# Fitting an antibody to a DUF2384 domain

How do you grip a surface that mixes grease with charge? That was the problem posed by this site on a DUF2384 domain-containing protein from Alphaproteobacteria. Leucines and aromatic rings lay beside arginines and a lysine, and the chain ended in a tryptophan. A binder had to cover the nonpolar parts without stranding the polar ones away from water.

Here is the target: MQRAVVSLGTRWELTDDEMAVLLGGVSVRTYARWKVGQLGRAGIDTAARMSNLMGIHKALRLLFKDAARGYGWIKRENTTFGGKTALDVMLGGQLTDLMRVRSYLDTVRGAW

And here is the starting antibody Fv: VH: QVQLQESGPGLVKPSETLSLTCTVSGFSVSTGALHWVRQAPGKGLEWLGVIFLSSFIEYNTPFTSRLTISVDTSKNQFSLKLSSVTAADTAVYYCARIKRDQPWHWGQGTLVTVSS VL: EIVLTQSPDFQSVTPKEKVTITCRASQSVSSSLHWYQQKPDQSPKLLIKHASTLVSGIPSRFSGSGSGTDFTLTINSLEAEDAATYYCQQSLYVSVTFGQGTKLEIK

Folding the sequences together gives this model.
């Protein structure tokens, strides 16, 4: 899972600072080590955050034929988020912020 | 009973913006997936784009720079604007609701002619 | 994107014969493939959803089969009113595509 999350951060074109916020108890230095293959154990909260990030990615892969359209989606403004992007919501720093974006995408998939 | 009805000008001048509205009844535009599809005279069906939940939008790639889909929830309407039109944009325009496990519903279509 | 290629583009057919129209997807669409009938000056009319499910009110002479990349619409005893253009459509992703159409005419 850690390697998949690192790959996703690259595909989403996020900074190490942004990824550290998304992962919670992971420092920027620790994330930089993950990027070069120096993986460690993740706490329960960070594991839940990684699971939600992968769930967001999976939902986008199911909605968009073109993966690049899916990767770019988190940076598009959305009226459901008050004109903010999904990334803006996710960077709120709480696990529930990630769950909110995941829940929205799951609802979009169910509407289809 | 679900119904959709397209409305707007039948004639648009080249380089101007084509603007259409779909009025729906029997469901809220805030739910489900709402599509625009067009068909040039004698040609096949061409998908233009979709809006989900008044907020999730996807456009067909050739139209991403010219097409805007929007919703007016207070009027239960969703709309299409296609900028910089040419004669190639002459078509019958359909709005449609497509839902995975239920019959899909199409409007009757409205012809828009792009001509000087 | 996902290209749907129908065969044939055109067919002139005799009443009461069996008609087969195919749709091939450029990649798997699972069972997310639907068939429409369109008569002149009318909206498309859904015949078959999810590859093989007959829509309520559609005559039982229509049937659909297939999954993945290869799909077939069958009319098991053509009626004169079945002269129309037929389209396949995929909805696996939110970006919908249609086949180019198959026109059936009565001899």
């Amino acid at each position: 899972m850690q390697r998949a999350v690192v790959s996703l951060g690259t595909r989403w074109e996020l900074t190490d600072d942004e990824m550290a916020v998304l992962l919670g108890g992971v420092s920027v230095r620790t994330y930089a080590r993950w990027k070069v293959g120096q993986l460690g154990r993740a706490g329960i909260d960070t594991a839940a955050r990684m699971s939600n990030l992968m769930g967001i990615h999976k939902a986008l892969r199911l909605l968009f034929k073109d993966a690049a359209r899916g990767y770019g989606w988190i940076k598009r403004e959305n009226t459901t988020f008050g004109g903010k992007t999904a990334l803006d919501v996710m960077l709120g720093g709480q696990l529930t912020d990630l769950m909110r974006v995941r829940s929205y995408l799951d609802t979009v998939r169910g509407a289809w | 009973q679900v119904q959709l009805q397209e409305s707007g000008p039948g004639l648009v001048k080249p380089s101007e913006t084509l603007s259409l509205t779909c009025t729906v009844s029997g469901f809220s535009v805030s739910t489900g997936a709402l599509h625009w599809v067009r068909q040039a005279p004698g040609k096949g069906l061409e998908w233009l784009g979709v809006i989900f939940l008044s907020s999730f939008i996807e456009y067909n790639t050739p139209f991403t720079s010219r097409l805007t889909i929007s919703v007016d929830t207070s009027k239960n309407q969703f709309s299409l604007k296609l900028s910089s039109v040419t004669a190639a944009d002459t078509a019958v325009y359909y709005c449609a609701r497509i839902k995975r496990d239920q019959p899909w519903h199409w409007g009757q279509g409205t012809l828009v002619t792009v001509s000087s | 994107e996902i290209v749907l290629t129908q065969s044939p583009d055109f067919q002139s057919v005799t009443p009461k014969e069996k008609v087969t129209i195919t749709c091939r997807a450029s990649q798997s669409v699972s069972s997310s493939l639907h068939w429409y009938q369109q008569k002149p000056d009318q909206s498309p009319k859904l015949l078959i959803k999810h590859a093989s499910t007959l829509v309520s009110g559609i005559p039982s002479r229509f049937s659909g089969s297939g999954s993945g990349t290869d799909f077939t619409l069958t009319i098991n005893s053509l009626e004169a009113e079945d002269a129309a253009t037929y389209y396949c459509q995929q909805s696996l992703y939110v970006s919908v595509t249609f086949g180019q159409g198959t026109k059936l005419e009565i001899k």

All the structures and binding effects I describe were computed, and none was measured. H: marks the antibody's heavy chain, L: its light chain, and residues without a prefix belong to the target. Numbering runs sequentially along each chain. Each candidate was compared with the working design, meaning the best one up to that point.

## 1. H:E58Q and L:Y93L

The candidate carrying H:E58Q and L:Y93L showed a large loss of predicted affinity. In CDR-H2, H:E58 had packed against F64 and formed salt bridges with R69 and R76. In CDR-L3, L:Y93 had lain along L62, L63, F64 and K65. Glutamine removed the charge and leucine the broad aromatic face. Either could have mattered, but the candidate had no reliable pose to inspect.

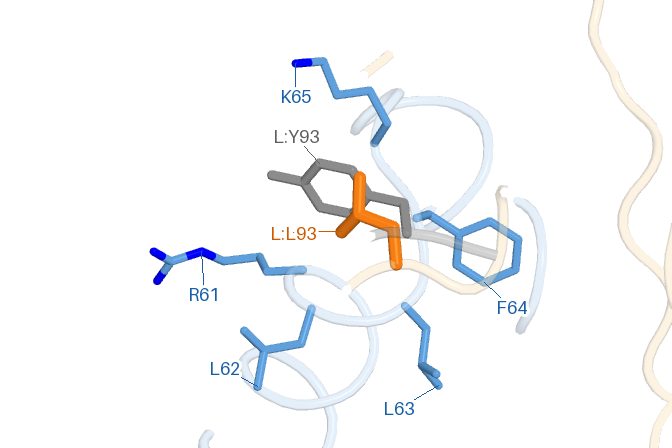
The L:Y93L swap, with the old side chain in gray, the new one in orange and target residues R61 to K65 in blue. These views use one predicted model apiece and draw its polar contacts as dashes; the text counts only contacts that most of the models share.

## 2. H:F56L and H:I98V

With H:F56L and H:I98V in place, predicted binding was much weaker than for the working design. The ring of H:F56, in CDR-H2, had sat among L63, F64, W73, Y104 and V108, while H:I98 in CDR-H3 had rested against W112. Both swaps kept the side chains nonpolar but shrank them. I suspected poorer filling of the interface, although the complex could not be modelled with confidence.

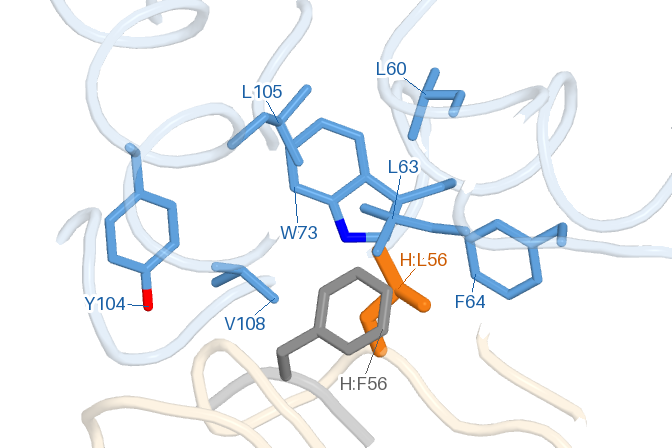
H:F56L, shown with target residues including L63, F64, W73, Y104 and V108.

## 3. H:R100G and L:Y93F

For H:R100G with L:Y93F, the prediction was a decline in affinity. H:R100, in CDR-H3, had only grazed W112, and glycine merely brushed A111 and W112. Phenylalanine at L:93 kept the tyrosine's packing from L62 to K65. Meanwhile W112 changed partners, leaving L:S91 and L:V96 for H:K99 and L:V94. Glycine may have loosened its loop, but I could not separate that from the loss of the arginine's charge or the tyrosine's hydroxyl.

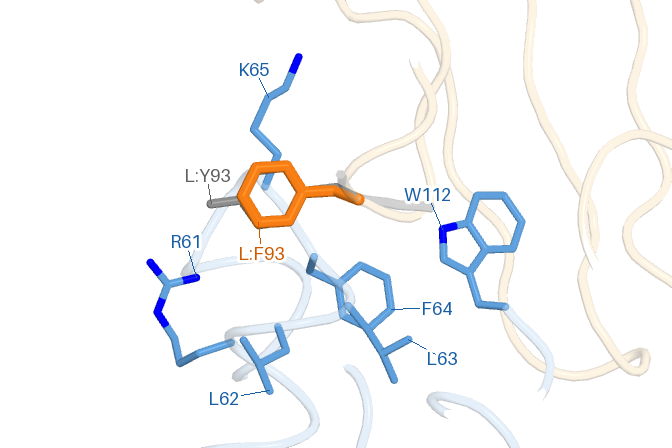
L:Y93F, with target residues R61 to K65 and W112.

## 4. H:R100I

H:R100I weakened predicted binding to the target. The arginine had made only glancing contact with W112, and the isoleucine version gave no trustworthy pose, so the contacts did not explain the result. Perhaps the positive charge helped near the target's C-terminus, or perhaps arginine supported the shape of CDR-H3.

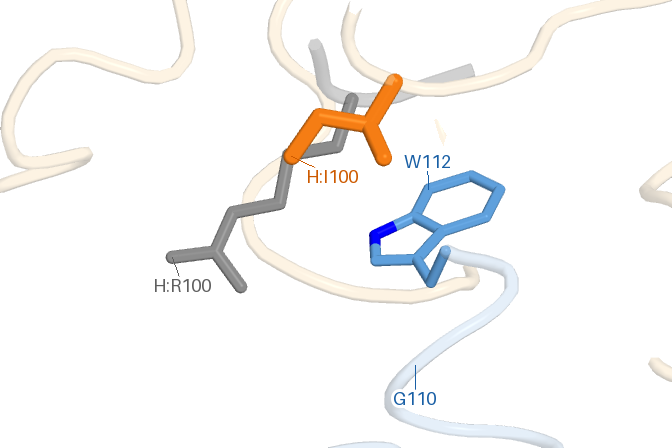
H:R100I, with target residues G110 and W112.

## 5. H:F56H and H:I57V

The candidate with H:F56H and H:I57V lost predicted affinity. Histidine put a smaller, more polar ring where phenylalanine had met the hydrophobic pocket around W73 and Y104. Next door, H:I57 had hydrogen-bonded to R76 through its backbone, something valine could in principle also do. That made the histidine my likelier suspect, but the swaps came together and their new contacts remained uncertain.

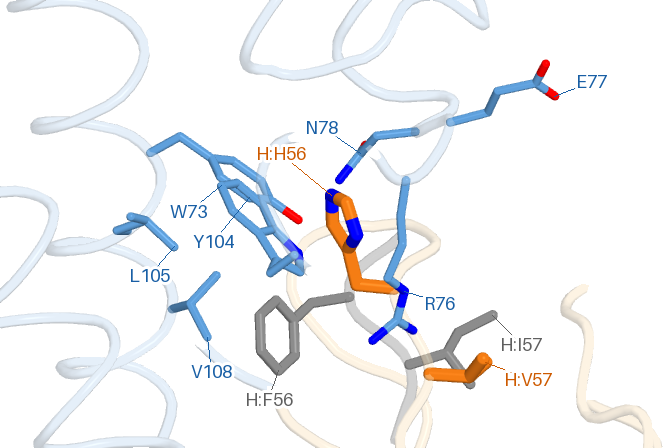
H:F56H and H:I57V laid onto the earlier design's pose, with target residues including W73, R76, Y104 and V108.

## 6. H:R100M and L:L92A

With H:R100M and L:L92A in place, computed binding was weaker. Methionine actually packed against W112, which the arginine had hardly reached. In CDR-L3, L:L92 had skimmed L62 and W112, and alanine kept only the faint touch on L62. So extra packing did not guarantee a better candidate. The cost could have come from losing the arginine, trimming the leucine, or both.

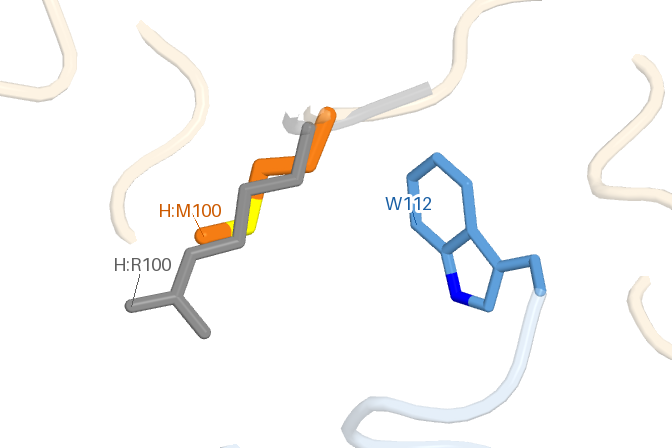
H:R100M, with target residue W112.

## 7. H:F56Y

For H:F56Y, the prediction was a steep decline in affinity. This swap added just a hydroxyl to the ring that had nestled among L63, F64, W73, Y104 and V108, and no dependable pose emerged. I inferred that the pocket had little room for the extra oxygen, or no partner to repay it for leaving water. The starting antibody was still the working design.

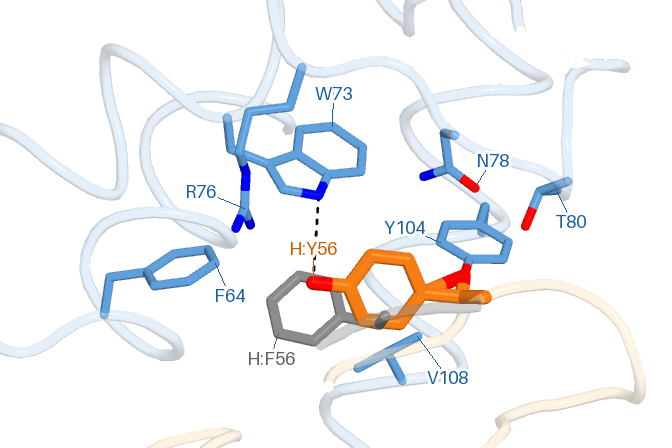
H:F56Y, with target residues including F64, W73, Y104 and V108.

## 8. H:F52V

H:F52V strengthened predicted binding. The phenylalanine, in CDR-H2, had packed against V108, A111 and W112. Valine kept only V108 in this model, while L:V94 gained contact with W112. Why would a smaller side chain help? One reading was that the ring had crowded the tryptophan, and valine let it settle toward the light chain. The swap entered the working design.

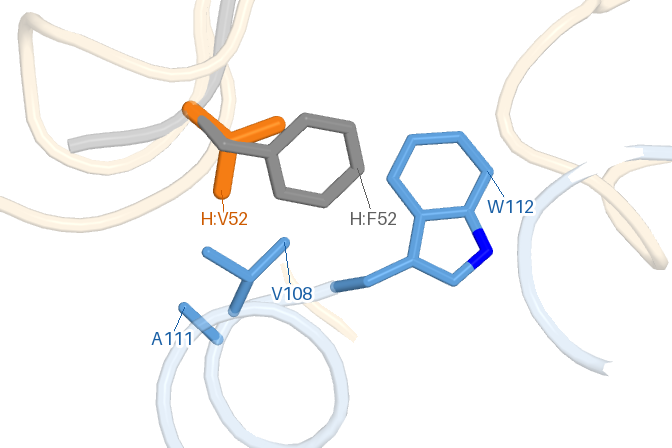
H:F52V, with target residues V108, A111 and W112.

## 9. H:I98H and L:V94I

The candidate adding H:I98H and L:V94I gained predicted affinity. In the working design, H:I98 no longer had a steady contact with the target, whereas histidine packed against W112. In CDR-L3, isoleucine kept the valine's backbone hydrogen bond with L63 and its packing on L63 and W112, though not on F64.

Nearby, H:V50 now met W112, and L:Y93 gained a backbone hydrogen bond to it while losing contact with L62. A snugger enclosure for the tryptophan seemed a plausible cause, though neither swap could claim it alone. Both were carried forward.

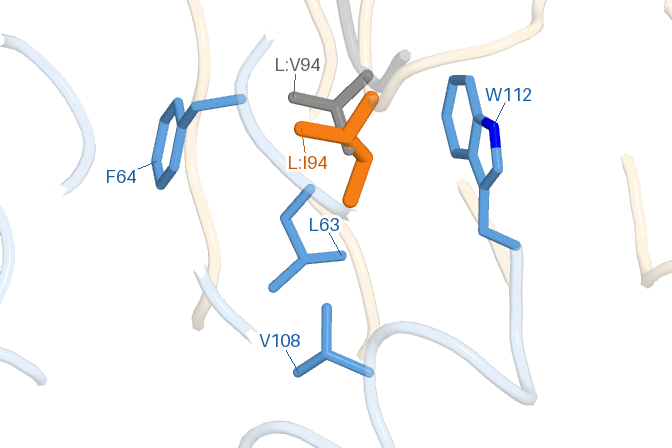
L:V94I, with target residues L63, F64, V108 and W112.

## 10. H:S54G and L:L92F

With H:S54G and L:L92F in place, modelled binding was stronger than for the working design. The local contacts did little to explain it. In CDR-H2, the backbone hydrogen bond from H:S54 to T79 gave way to a light touch, and L:F92 only skimmed L62 and W112, as leucine had.

Elsewhere, H:F56 reached L105, and L:Y93 lost its backbone bond to W112. Glycine's flexibility might have let H:F56 seat more fully, but that was conjecture about a paired change. Both swaps joined the working design.

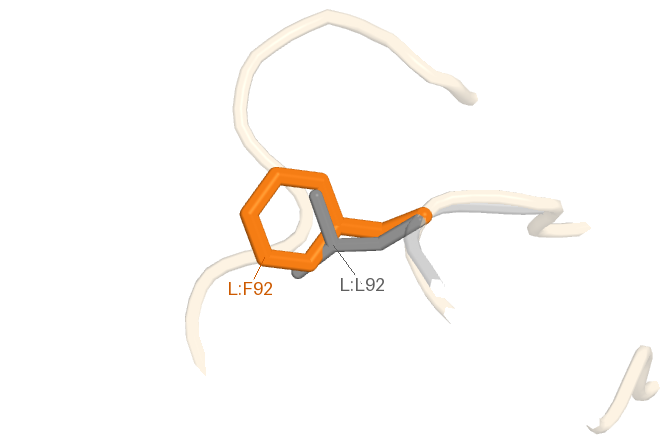
L:L92F, with no target residue near enough to be drawn.

## 11. H:S55L and H:F56Y

For H:S55L with H:F56Y, computed affinity fell far below that of the working design. H:S55 had hydrogen-bonded to T80 and Y104, which a leucine side chain could not do. Tyrosine again brought a hydroxyl to the pocket occupied by H:F56. The candidate could not be placed reliably, and because tyrosine alone had already been so costly, the leucine's share remained unknown.

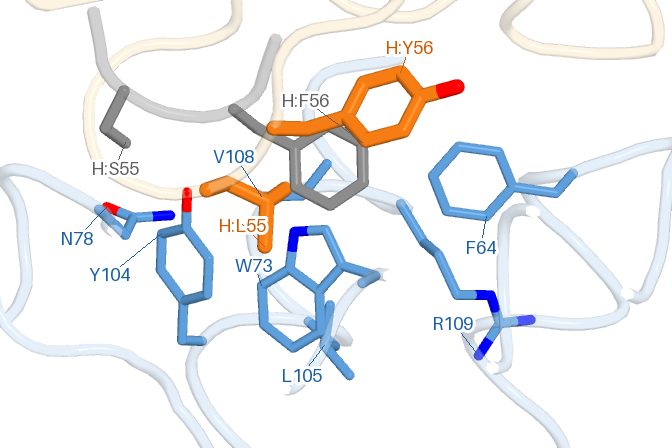
H:S55L and H:F56Y laid onto the earlier design's pose, with target residues including F64, W73, Y104 and L105.

## 12. H:H98S

H:H98S weakened predicted binding. The histidine had packed against W112, whereas serine scarcely reached A111 or W112. H:V52 lost a contact it had by then made with W112, and the backbone hydrogen bond of H:R100 shifted from A111 to W112. Serine was probably too small to support the tryptophan as the flat imidazole ring had.

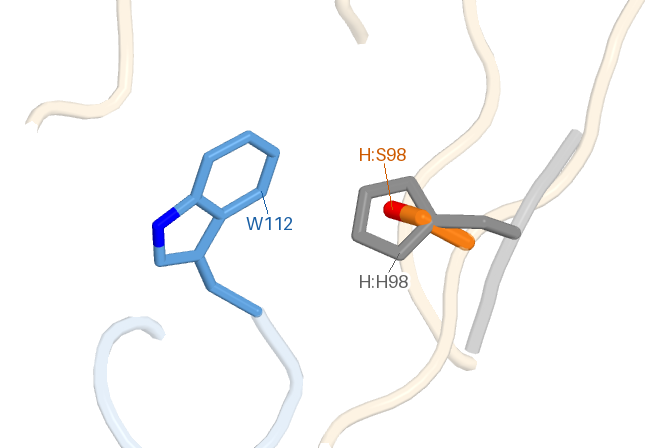
H:H98S, with target residue W112.

## 13. H:S55I and H:F56M

The candidate with H:S55I and H:F56M suffered a large loss of predicted affinity. Isoleucine removed the hydroxyl from the residue that had bonded to T80 and Y104, and methionine replaced the pocket's rigid ring with a flexible chain. No convincing pose was found. Hydrophobicity alone was apparently not enough for this pair of positions.

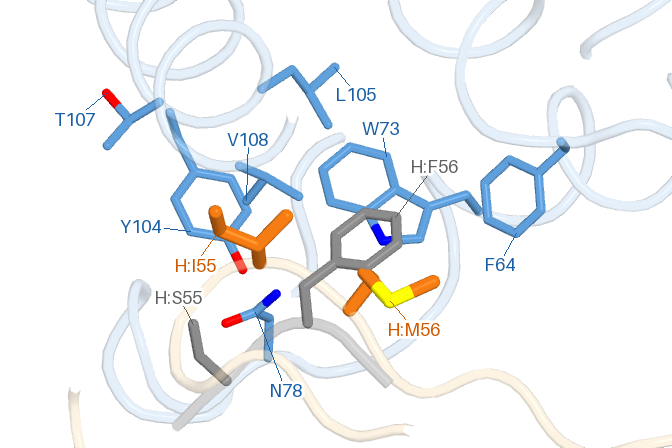
H:S55I and H:F56M laid onto the earlier design's pose, with target residues including F64, W73, Y104 and V108.

## 14. L:Y93M

With L:Y93M in place, binding was predicted to be much weaker. The tyrosine had spanned L62, F64 and K65, and methionine held only K65. New contacts formed between H:R100 and A111 and between L:S95 and K65. But L:I2 left K65, H:E58 lost its salt bridge with R76, and the framework residue H:T61 lost its hydrogen bond to R69. I took this to suggest that the ring helped position both chains on the target.

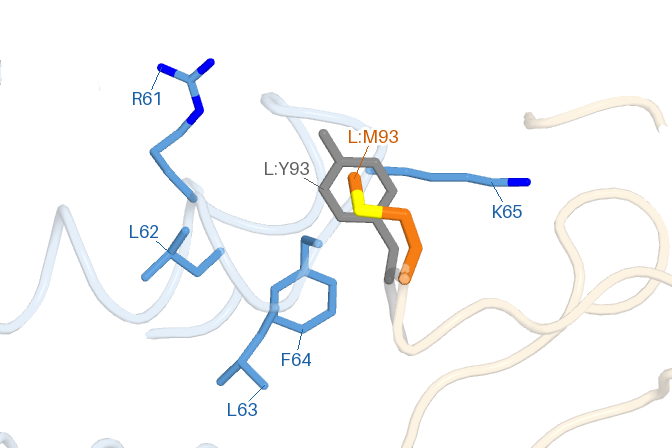
L:Y93M, with target residues R61 to K65.

## 15. H:I57L

For H:I57L, the prediction was a decline in affinity. The backbone of H:I57 had hydrogen-bonded to R76, but leucine made no lasting contact, and the framework residue L:I2 lost its packing on K65. These side chains are isomers, so shape was the likely issue. Isoleucine's branch close to the backbone may have helped hold this stretch in position for R76.

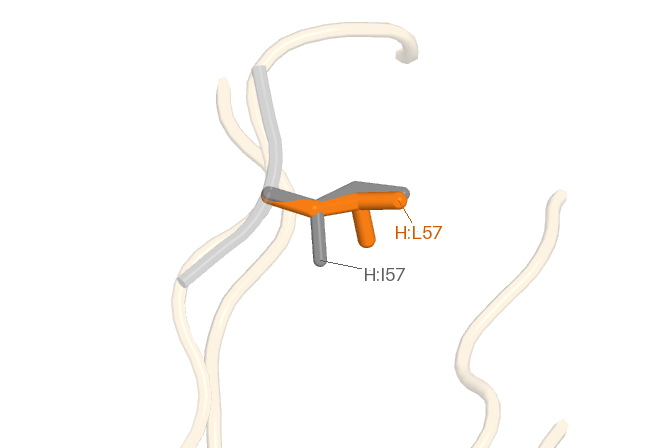
H:I57L, with no target residue close enough to appear.

## 16. L:I94Y

L:I94Y greatly weakened predicted binding. Locally, the tyrosine looked comfortable. It kept the backbone bond with L63 and the packing on L63 and W112, and although it gave up F64, it packed against V108 and hydrogen-bonded to that residue's backbone. But on the heavy chain, H:F56 lost L105, H:E58 lost its salt bridge with R76, and H:T61 lost its bond to R69. The larger ring may have levered the target away from them.

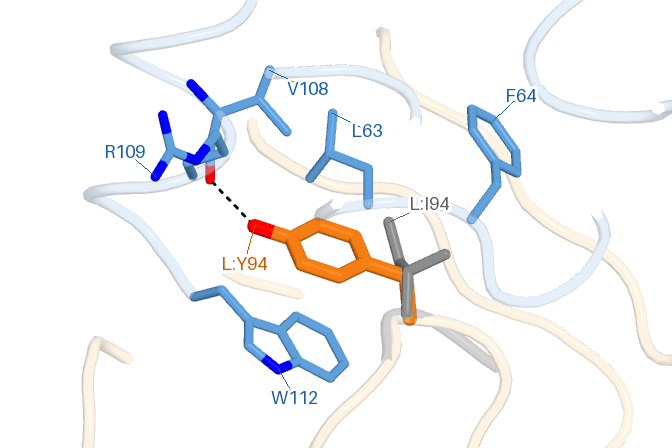
L:I94Y, with target residues L63, F64, V108, R109 and W112.

## What the target asked of a binder

The best design overall was candidate 10, which carried H:F52V, H:S54G, H:I98H, L:L92F and L:V94I. Its predicted binding was far better than that of the starting antibody, and its interface was modelled with confidence.

Here is its sequence: VH: QVQLQESGPGLVKPSETLSLTCTVSGFSVSTGALHWVRQAPGKGLEWLGVIVLGSFIEYNTPFTSRLTISVDTSKNQFSLKLSSVTAADTAVYYCARHKRDQPWHWGQGTLVTVSS VL: EIVLTQSPDFQSVTPKEKVTITCRASQSVSSSLHWYQQKPDQSPKLLIKHASTLVSGIPSRFSGSGSGTDFTLTINSLEAEDAATYYCQQSFYISVTFGQGTKLEIK

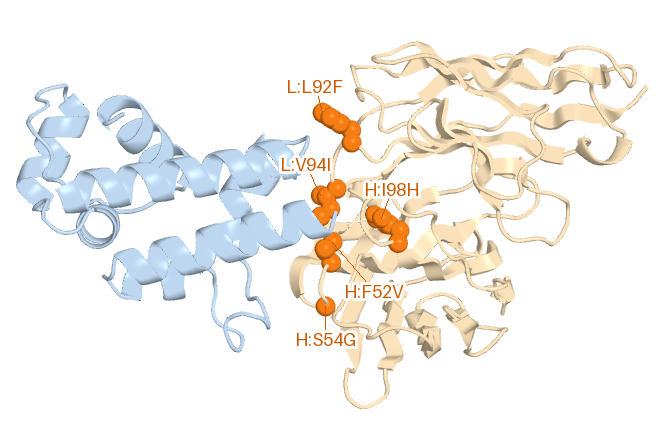
The whole final complex, with the target in pale blue, the binder in pale orange and the side chains that differ from the start as orange spheres.

So what did the predictions favor? First, they favored phenylalanine at H:56, in the pocket lined by L63, F64, W73, Y104, L105 and V108. Every candidate that replaced it fared worse, although only tyrosine was tried alone. Polar contacts flanked that ring, with serine at H:55 for T80 and Y104, the backbone of isoleucine at H:57 for R76, and glutamate at H:58 for R69 and R76.

Second, they favored an aromatic ring at L:93, lying across L62, F64 and K65, beside a branched aliphatic residue at L:94 whose backbone paired with L63. Third, they favored moderately sized side chains around W112, namely valine at H:52 and histidine at H:98, with arginine retained at H:100. Glycine at H:54 and phenylalanine at L:92 were supported only as a pair.

The predictions argued against a hydroxyl on H:56, large rings at H:52 or L:94, leucine at H:57, a small side chain at H:98 and the loss of the ring at L:93. They also gave reason to distrust any new contact that came at the expense of the heavy chain's hold on R69 and R76.